Q: The target is a response regulatory domain-containing protein from Alphaproteobacteria.

Target sequence: MNNSLGHRARILIVEDEPLIALDLEGMLLEADFEVVDIAGTIERALAFIELGKLDAVLLDANLKGVSSAPVAVALAELGLPFLVLSGYAADQQPEAFRAGSYLQKPASPAQIIKLLNDILTEKQV

Starting minibinder: SREVRKRIAHNRMMIRLGQRFIAKKDREIAGLPPGSPRARETQRDRDQVAEKLEGYVASYPAAIAELAAQ

Here is the predicted structure of the unmutated complex.
């Protein structure tokens, strides 16, 4: 265990599909992350980001047909790292998502865990 | 037997996570107008997780029996 934070990384999951969100939570816990909450709406995600106890965000690009770009804008302004999961190629997404890392679906657990660890390592520098 | 232990641990974790999700959604519903669109949507989310949780619970005795047989 190579823990440069001195604690389990604290992740917010922003995902509106309940079974997907639960699977993501299980995956992150098994990879030794802490999941602070699951936010299914832009409003809830923004409220939690304002609380300020996060190390990174796992962000679905679409929440019930609405773009999550406003969440990405807020994260970029705060300098909080994030990983976007989307069914579309990166060149079709709002500019706001470029402030984070991007992974096109379908995505494996290994890909998600690796990218989250990469962005958290970059934060430590 | 290592695979069986990992499956049991995974199932146990998913049951715990699902129960927490359901409790959170039940609290949200209690704060919403009965029958409102938001209450119905929250109920559907809650019920999807409850159904998945039943699957984990139903498979648990078989997983324990498989471990004991090894």

A: All structures and binding outcomes here are computed, and none has been confirmed by measurement.

Q: Would F21K with Q48E disrupt binding to the target?

A: Yes, predicted binding is badly disrupted. Binder F21, in helix 1, rests on target P18, while Q48, in helix 2, lies against target P18 and L19. The variant has no reliable placement. Charges probably suit this nonpolar patch poorly, though neither change can be blamed alone.

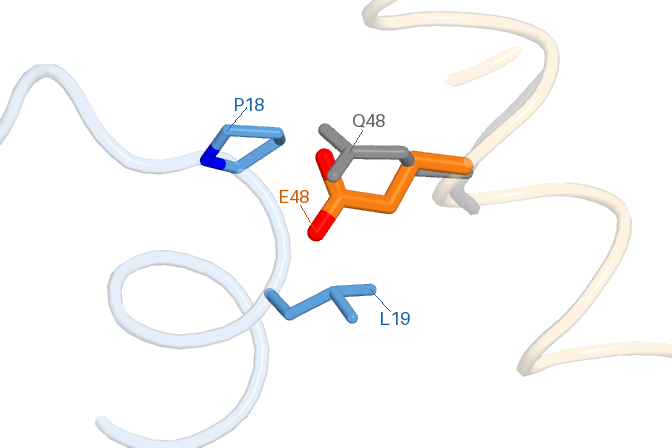
Q48E near target P18 and L19, overlaid on the earlier pose, with the old side chain gray, the new one orange and target residues blue. Throughout, dashed lines are the polar contacts of just the one model drawn; the text counts only contacts that most of the models share.

Q: If L17Y were the only difference from the reference, still the starting design, would binding remain the same?

A: No, it is predicted to fall sharply. Binder L17, in helix 1, fits against target E25 and L29. With tyrosine no convincing complex emerges, perhaps because its long, rigid ring needs more room than this spot offers.

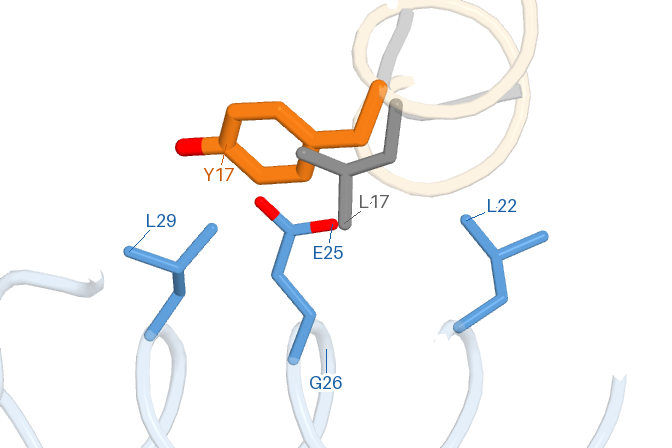
L17Y overlaid on the earlier pose, with target L22, E25, G26 and L29.

Q: Is the variant with M14R and D45N worth pursuing for binding?

A: No, it is expected to bind far worse. Binder M14 in helix 1 touches target L22, and D45 in helix 2 touches target P18. The new contacts are uncertain. A charge beside the leucine could be costly, as could losing the aspartate's charge.

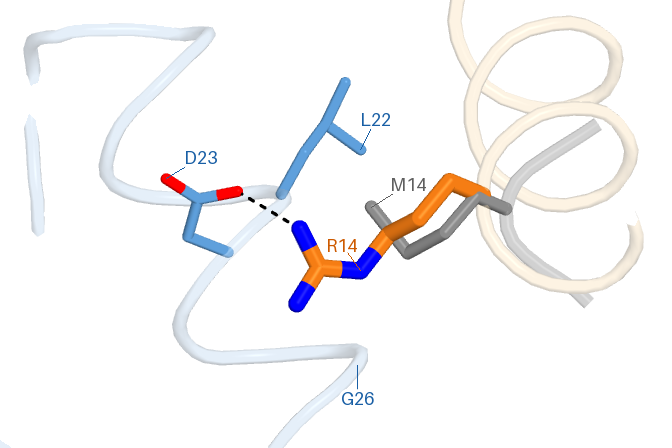
M14R with target L22, D23 and G26.

Q: Is binding lost with E41D and D45Y?

A: Yes, predicted binding declines. In helix 2, binder E41 lies along target K64 and forms a salt bridge with it, while D45 meets target P18. One acid gets shorter and the other becomes a bulky ring, but the variant's position is too uncertain to show which matters.

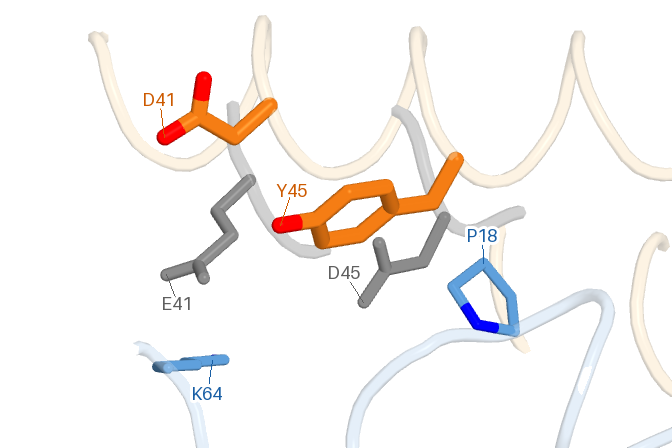
D45Y and E41D with target P18 and K64.

Q: Does G18D with K24E represent an improvement in binding?

A: No, a large predicted regression, with no dependable binding arrangement. In helix 1, binder G18 only grazes target L22, and K24 forms a salt bridge with target D37, though near the positive target R44. The changes would put one acid beside a leucine and another facing an acid, either of which could hurt.

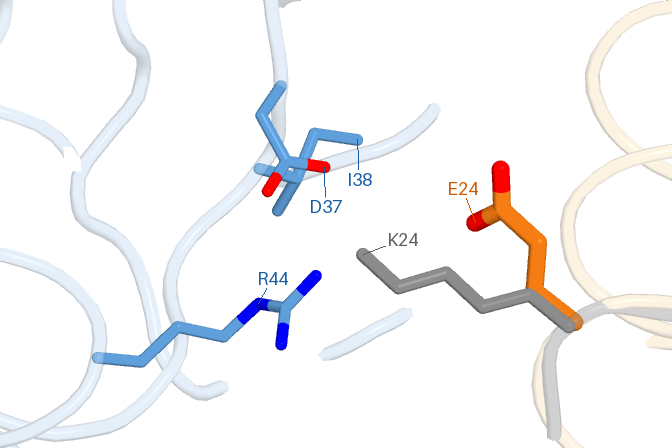
K24E overlaid on the earlier pose, with target D37, I38 and R44.

Q: Do D45E and V49T help or hurt?

A: They hurt greatly in the prediction, and the new contacts are unresolved. Binder D45 rests on target P18, and V49, one turn along, brushes target P18, L19 and L22. Threonine brings a hydroxyl to that oily patch and glutamate adds length, so there are two plausible causes.

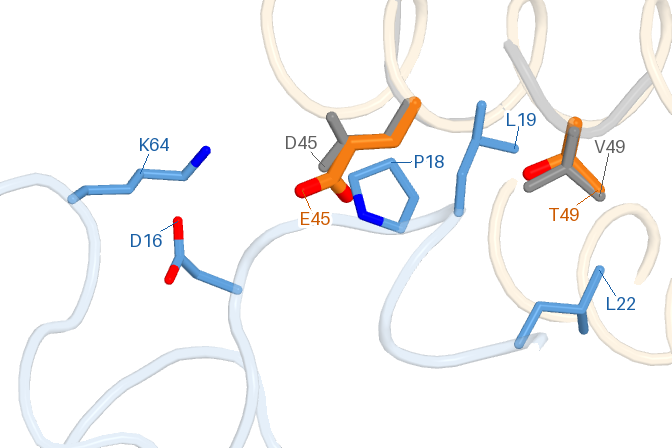
V49T and D45E overlaid on the earlier pose, with target D16, P18, L19, L22 and K64.

Q: Would D45Y alone disrupt binding?

A: Yes, modelled binding weakens. The tyrosine keeps the aspartate's contact with target P18 and adds a hydrogen bond to target K64, so the contacts don't explain the loss. This change is enough to hurt without E41D.

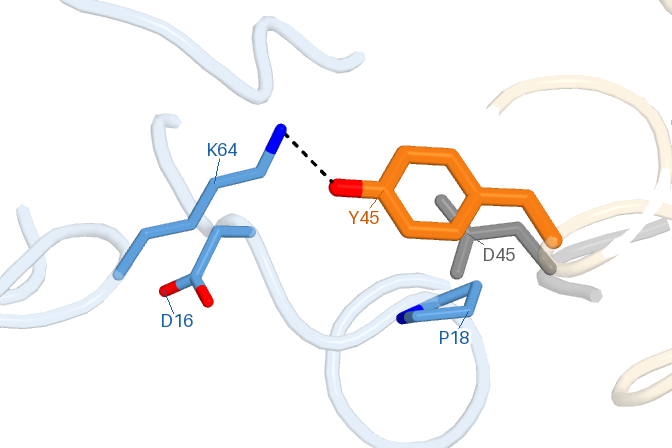
D45Y with target D16, P18 and K64.

Q: If F21M and V49A were the only differences, would binding remain the same?

A: No, computed binding drops steeply, and the variant finds no clear placement. Binder F21 loses the ring that covers target P18, and V49 shrinks beside target P18, L19 and L22. Both replacements are nonpolar, which suggests that shape and volume matter here too.

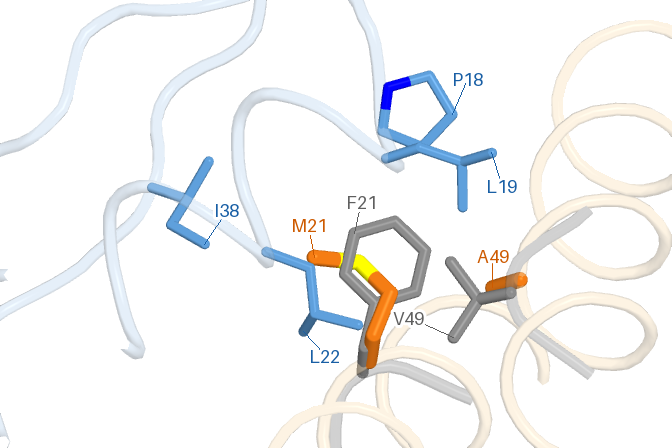
V49A and F21M overlaid on the earlier pose, with target P18, L19, L22 and I38.

Q: Is the K52R variant worth pursuing for binding?

A: Yes, it is predicted to bind better. Binder K52, in helix 2, lies against target L19. Arginine keeps that contact and adds a salt bridge to target D23, probably helped by its broad charged tip, which offers several hydrogen bond donors. This variant becomes the reference.

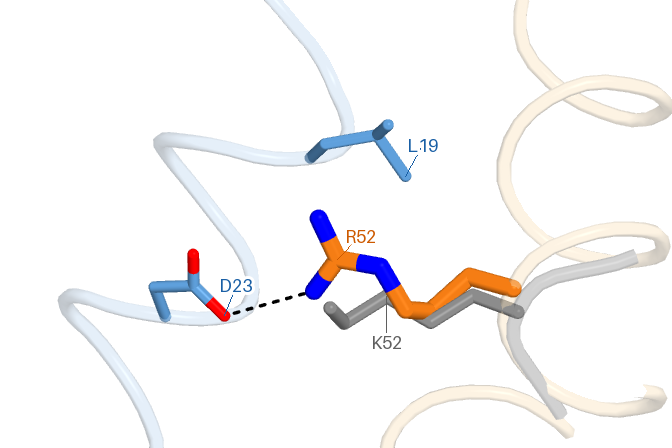
K52R with target L19 and D23.

Q: Is binding lost with D45E and R52I?

A: Yes, predicted binding declines heavily, leaving no trustworthy complex. Isoleucine cannot reproduce the salt bridge from binder R52 to target D23, even if it could touch target L19. But D45E, beside target P18, also appears in an earlier poor variant and may share the blame.

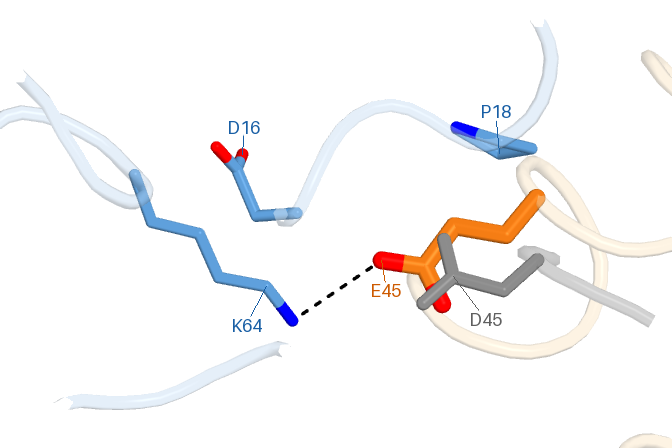
D45E with target D16, P18 and K64.

Q: Does L17I with E54K represent an improvement?

A: Yes, a predicted improvement. Binder residue 17 keeps its contact with target E25 and trades target L29 for L22, which may suit the branched isoleucine. Binder residue 54, in helix 2, has no lasting target contact in either form, although its charge reversal could favor this acidic surface from a distance. The credit can't be divided, and both changes join the reference.

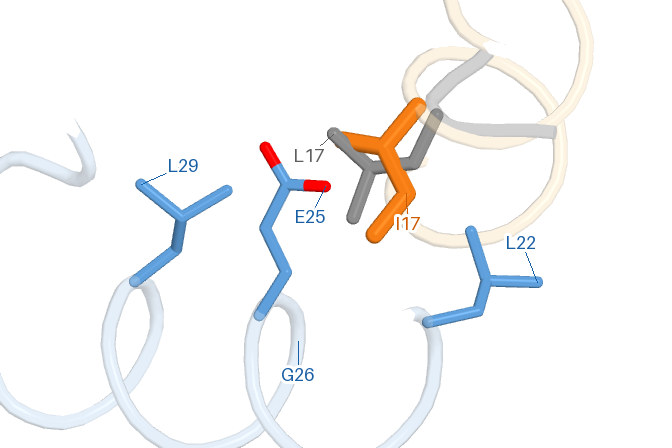
L17I with target L22, E25, G26 and L29.

Q: Do H10N and G18F help or hurt?

A: They hurt predicted binding. In helix 1, binder H10 hydrogen bonds to target E30, which asparagine scarcely reaches. F18 presses on target L22, as binder F21 and V49 now do, and I17 gains target L29. However, binder M13, M14 and Q48 lose target E30, L22 and P18, respectively. The weakened hold on E30 may outweigh the new packing, or the phenyl ring may itself fit poorly.

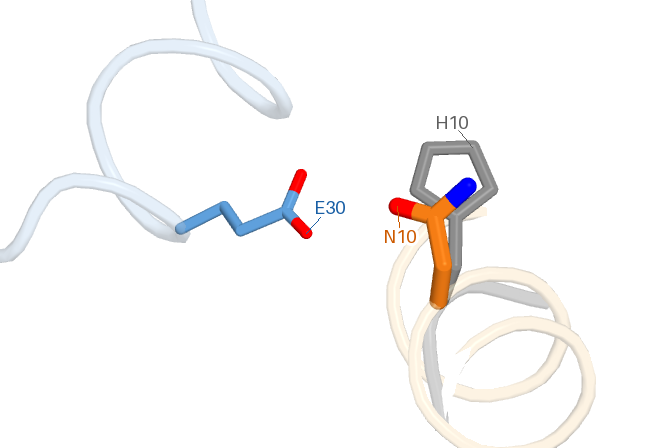
H10N with target E30.

Q: Would E41W with D45G disrupt binding?

A: Yes, severely in the prediction, with no well-defined placement. Tryptophan cannot keep the salt bridge from binder E41 to target K64. Glycine removes the binder side chain that meets target P18, and may also loosen helix 2.

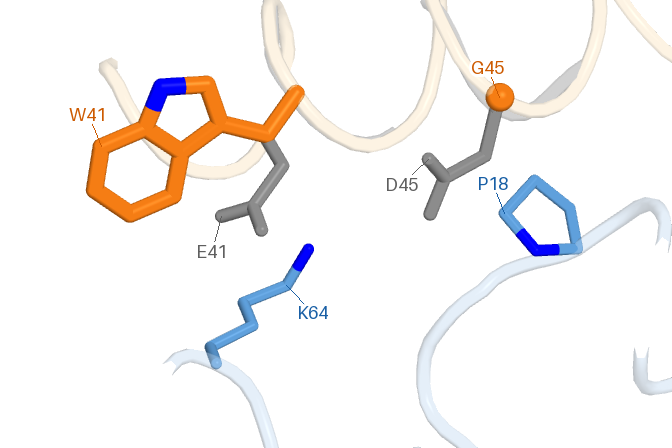
E41W and D45G overlaid on the earlier pose, with target P18 and K64.

Q: If G18H and R38S were the only differences, would binding remain the same?

A: No, it is predicted to increase. Binder H18 rests on target L22, which glycine hardly reaches. Binder F21 and V49 also gain L22, and R52 adds a hydrogen bond to the backbone of target L19, while binder M14 loses L22 and Q48 loses L19. Binder residue 38, in helix 2, makes no persistent target contact either way. Closer packing around L22 is a likely explanation, though the histidine isn't tested alone. Both changes enter the reference.

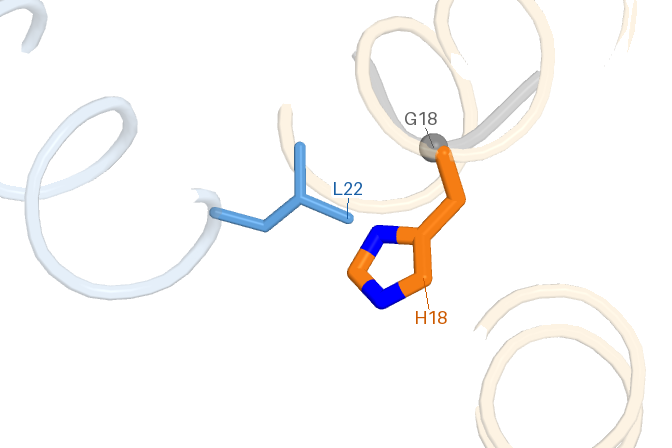
G18H with target L22.

Q: Is the R16L variant worth pursuing?

A: Not for binding, which is predicted to stay about the same. Binder R16, in helix 1, only skims target L29, and leucine makes no steady contact, so little seems to be at stake. The reference keeps R16.

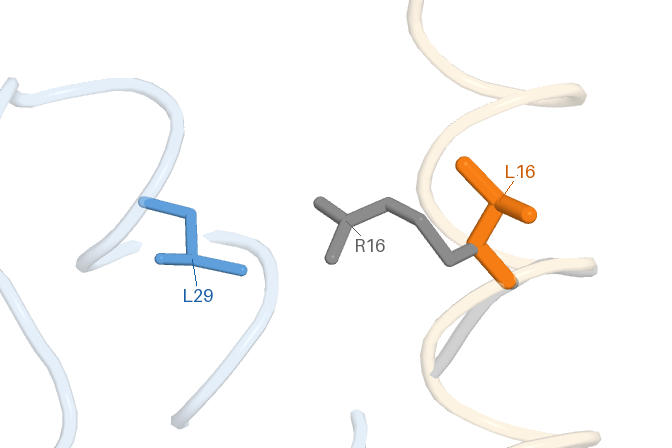
R16L with target L29.

Q: Is binding lost with H18G and R52K?

A: Yes, computed binding declines sharply. Binder G18 again barely reaches target L22, and binder F21 and V49 lose L22, although M14 regains it and Q48 regains target L19. Binder K52 touches target L19 and L22 and does bridge to target D23, but lacks the backbone hydrogen bond. That salt bridge alone therefore seems insufficient, and the histidine, the arginine or both supply something more.

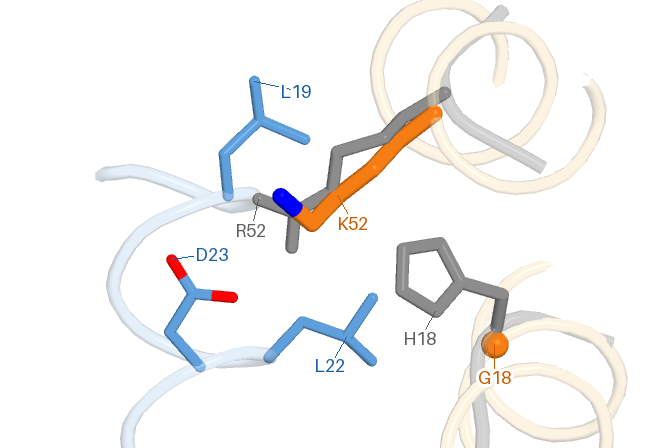
R52K and H18G with target L19, L22 and D23.

Q: Does E41D alone represent an improvement?

A: No, predicted binding is about unchanged. The shorter binder aspartate gives up both the packing and the salt bridge with target K64, suggesting that this pairing contributes little. The reference keeps E41.

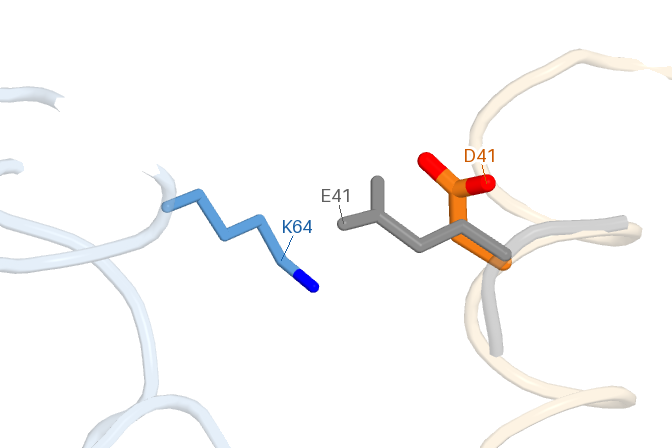
E41D with target K64.

Q: Do K24N and V49N help or hurt?

A: They hurt badly in the prediction, and the variant has no credible placement. Binder K24 loses the charge that pairs with target D37, while V49, now nestled against target P18 and L22, turns polar. Either could account for the loss.

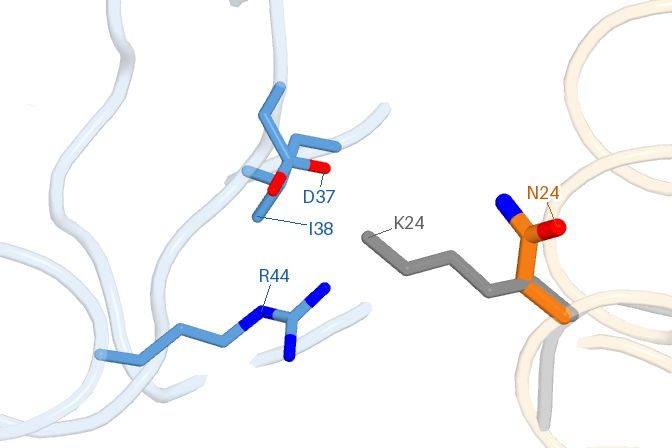
K24N overlaid on the earlier pose, with target D37, I38 and R44.

Q: Which design comes out best?

A: The one carrying L17I, G18H, R38S, K52R and E54K. It has a confidently modelled interface and is predicted to bind far better than the start.

Final sequence: SREVRKRIAHNRMMIRIHQRFIAKKDREIAGLPPGSPSARETQRDRDQVAERLKGYVASYPAAIAELAAQ

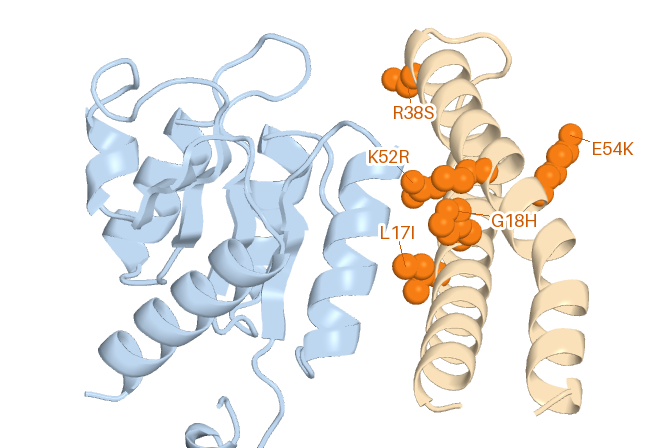
The final complex, with the target pale blue, the binder pale orange and side chains that differ from the start as orange spheres.

Q: What does this target want from a binder?

A: The predictions favor close packing on target P18, L19 and L22. The binder supplies a compact aliphatic side chain at I17, rings at H18 and F21, and a small branched hydrophobe at V49, with D45 and Q48 also meeting P18. Binder M13 covers target G26, L29 and E30.

Around that patch, they favor partners for the target's acids: binder R52 for D23, R20 for E25, K24 for D37 and a hydrogen bond from H10 to E30. Binder E28 also pairs with target R44. Among the gains, only arginine at 52 is isolated, while binder positions 16 and 41 each tolerate the one change tested alone.

The predictions disfavor tyrosine at binder position 17 or 45. With less certainty, because those changes come in pairs, they also disfavor other replacements of binder D45, smaller or more polar side chains at 21 and 49, and removing the positive charge at 24 or 52.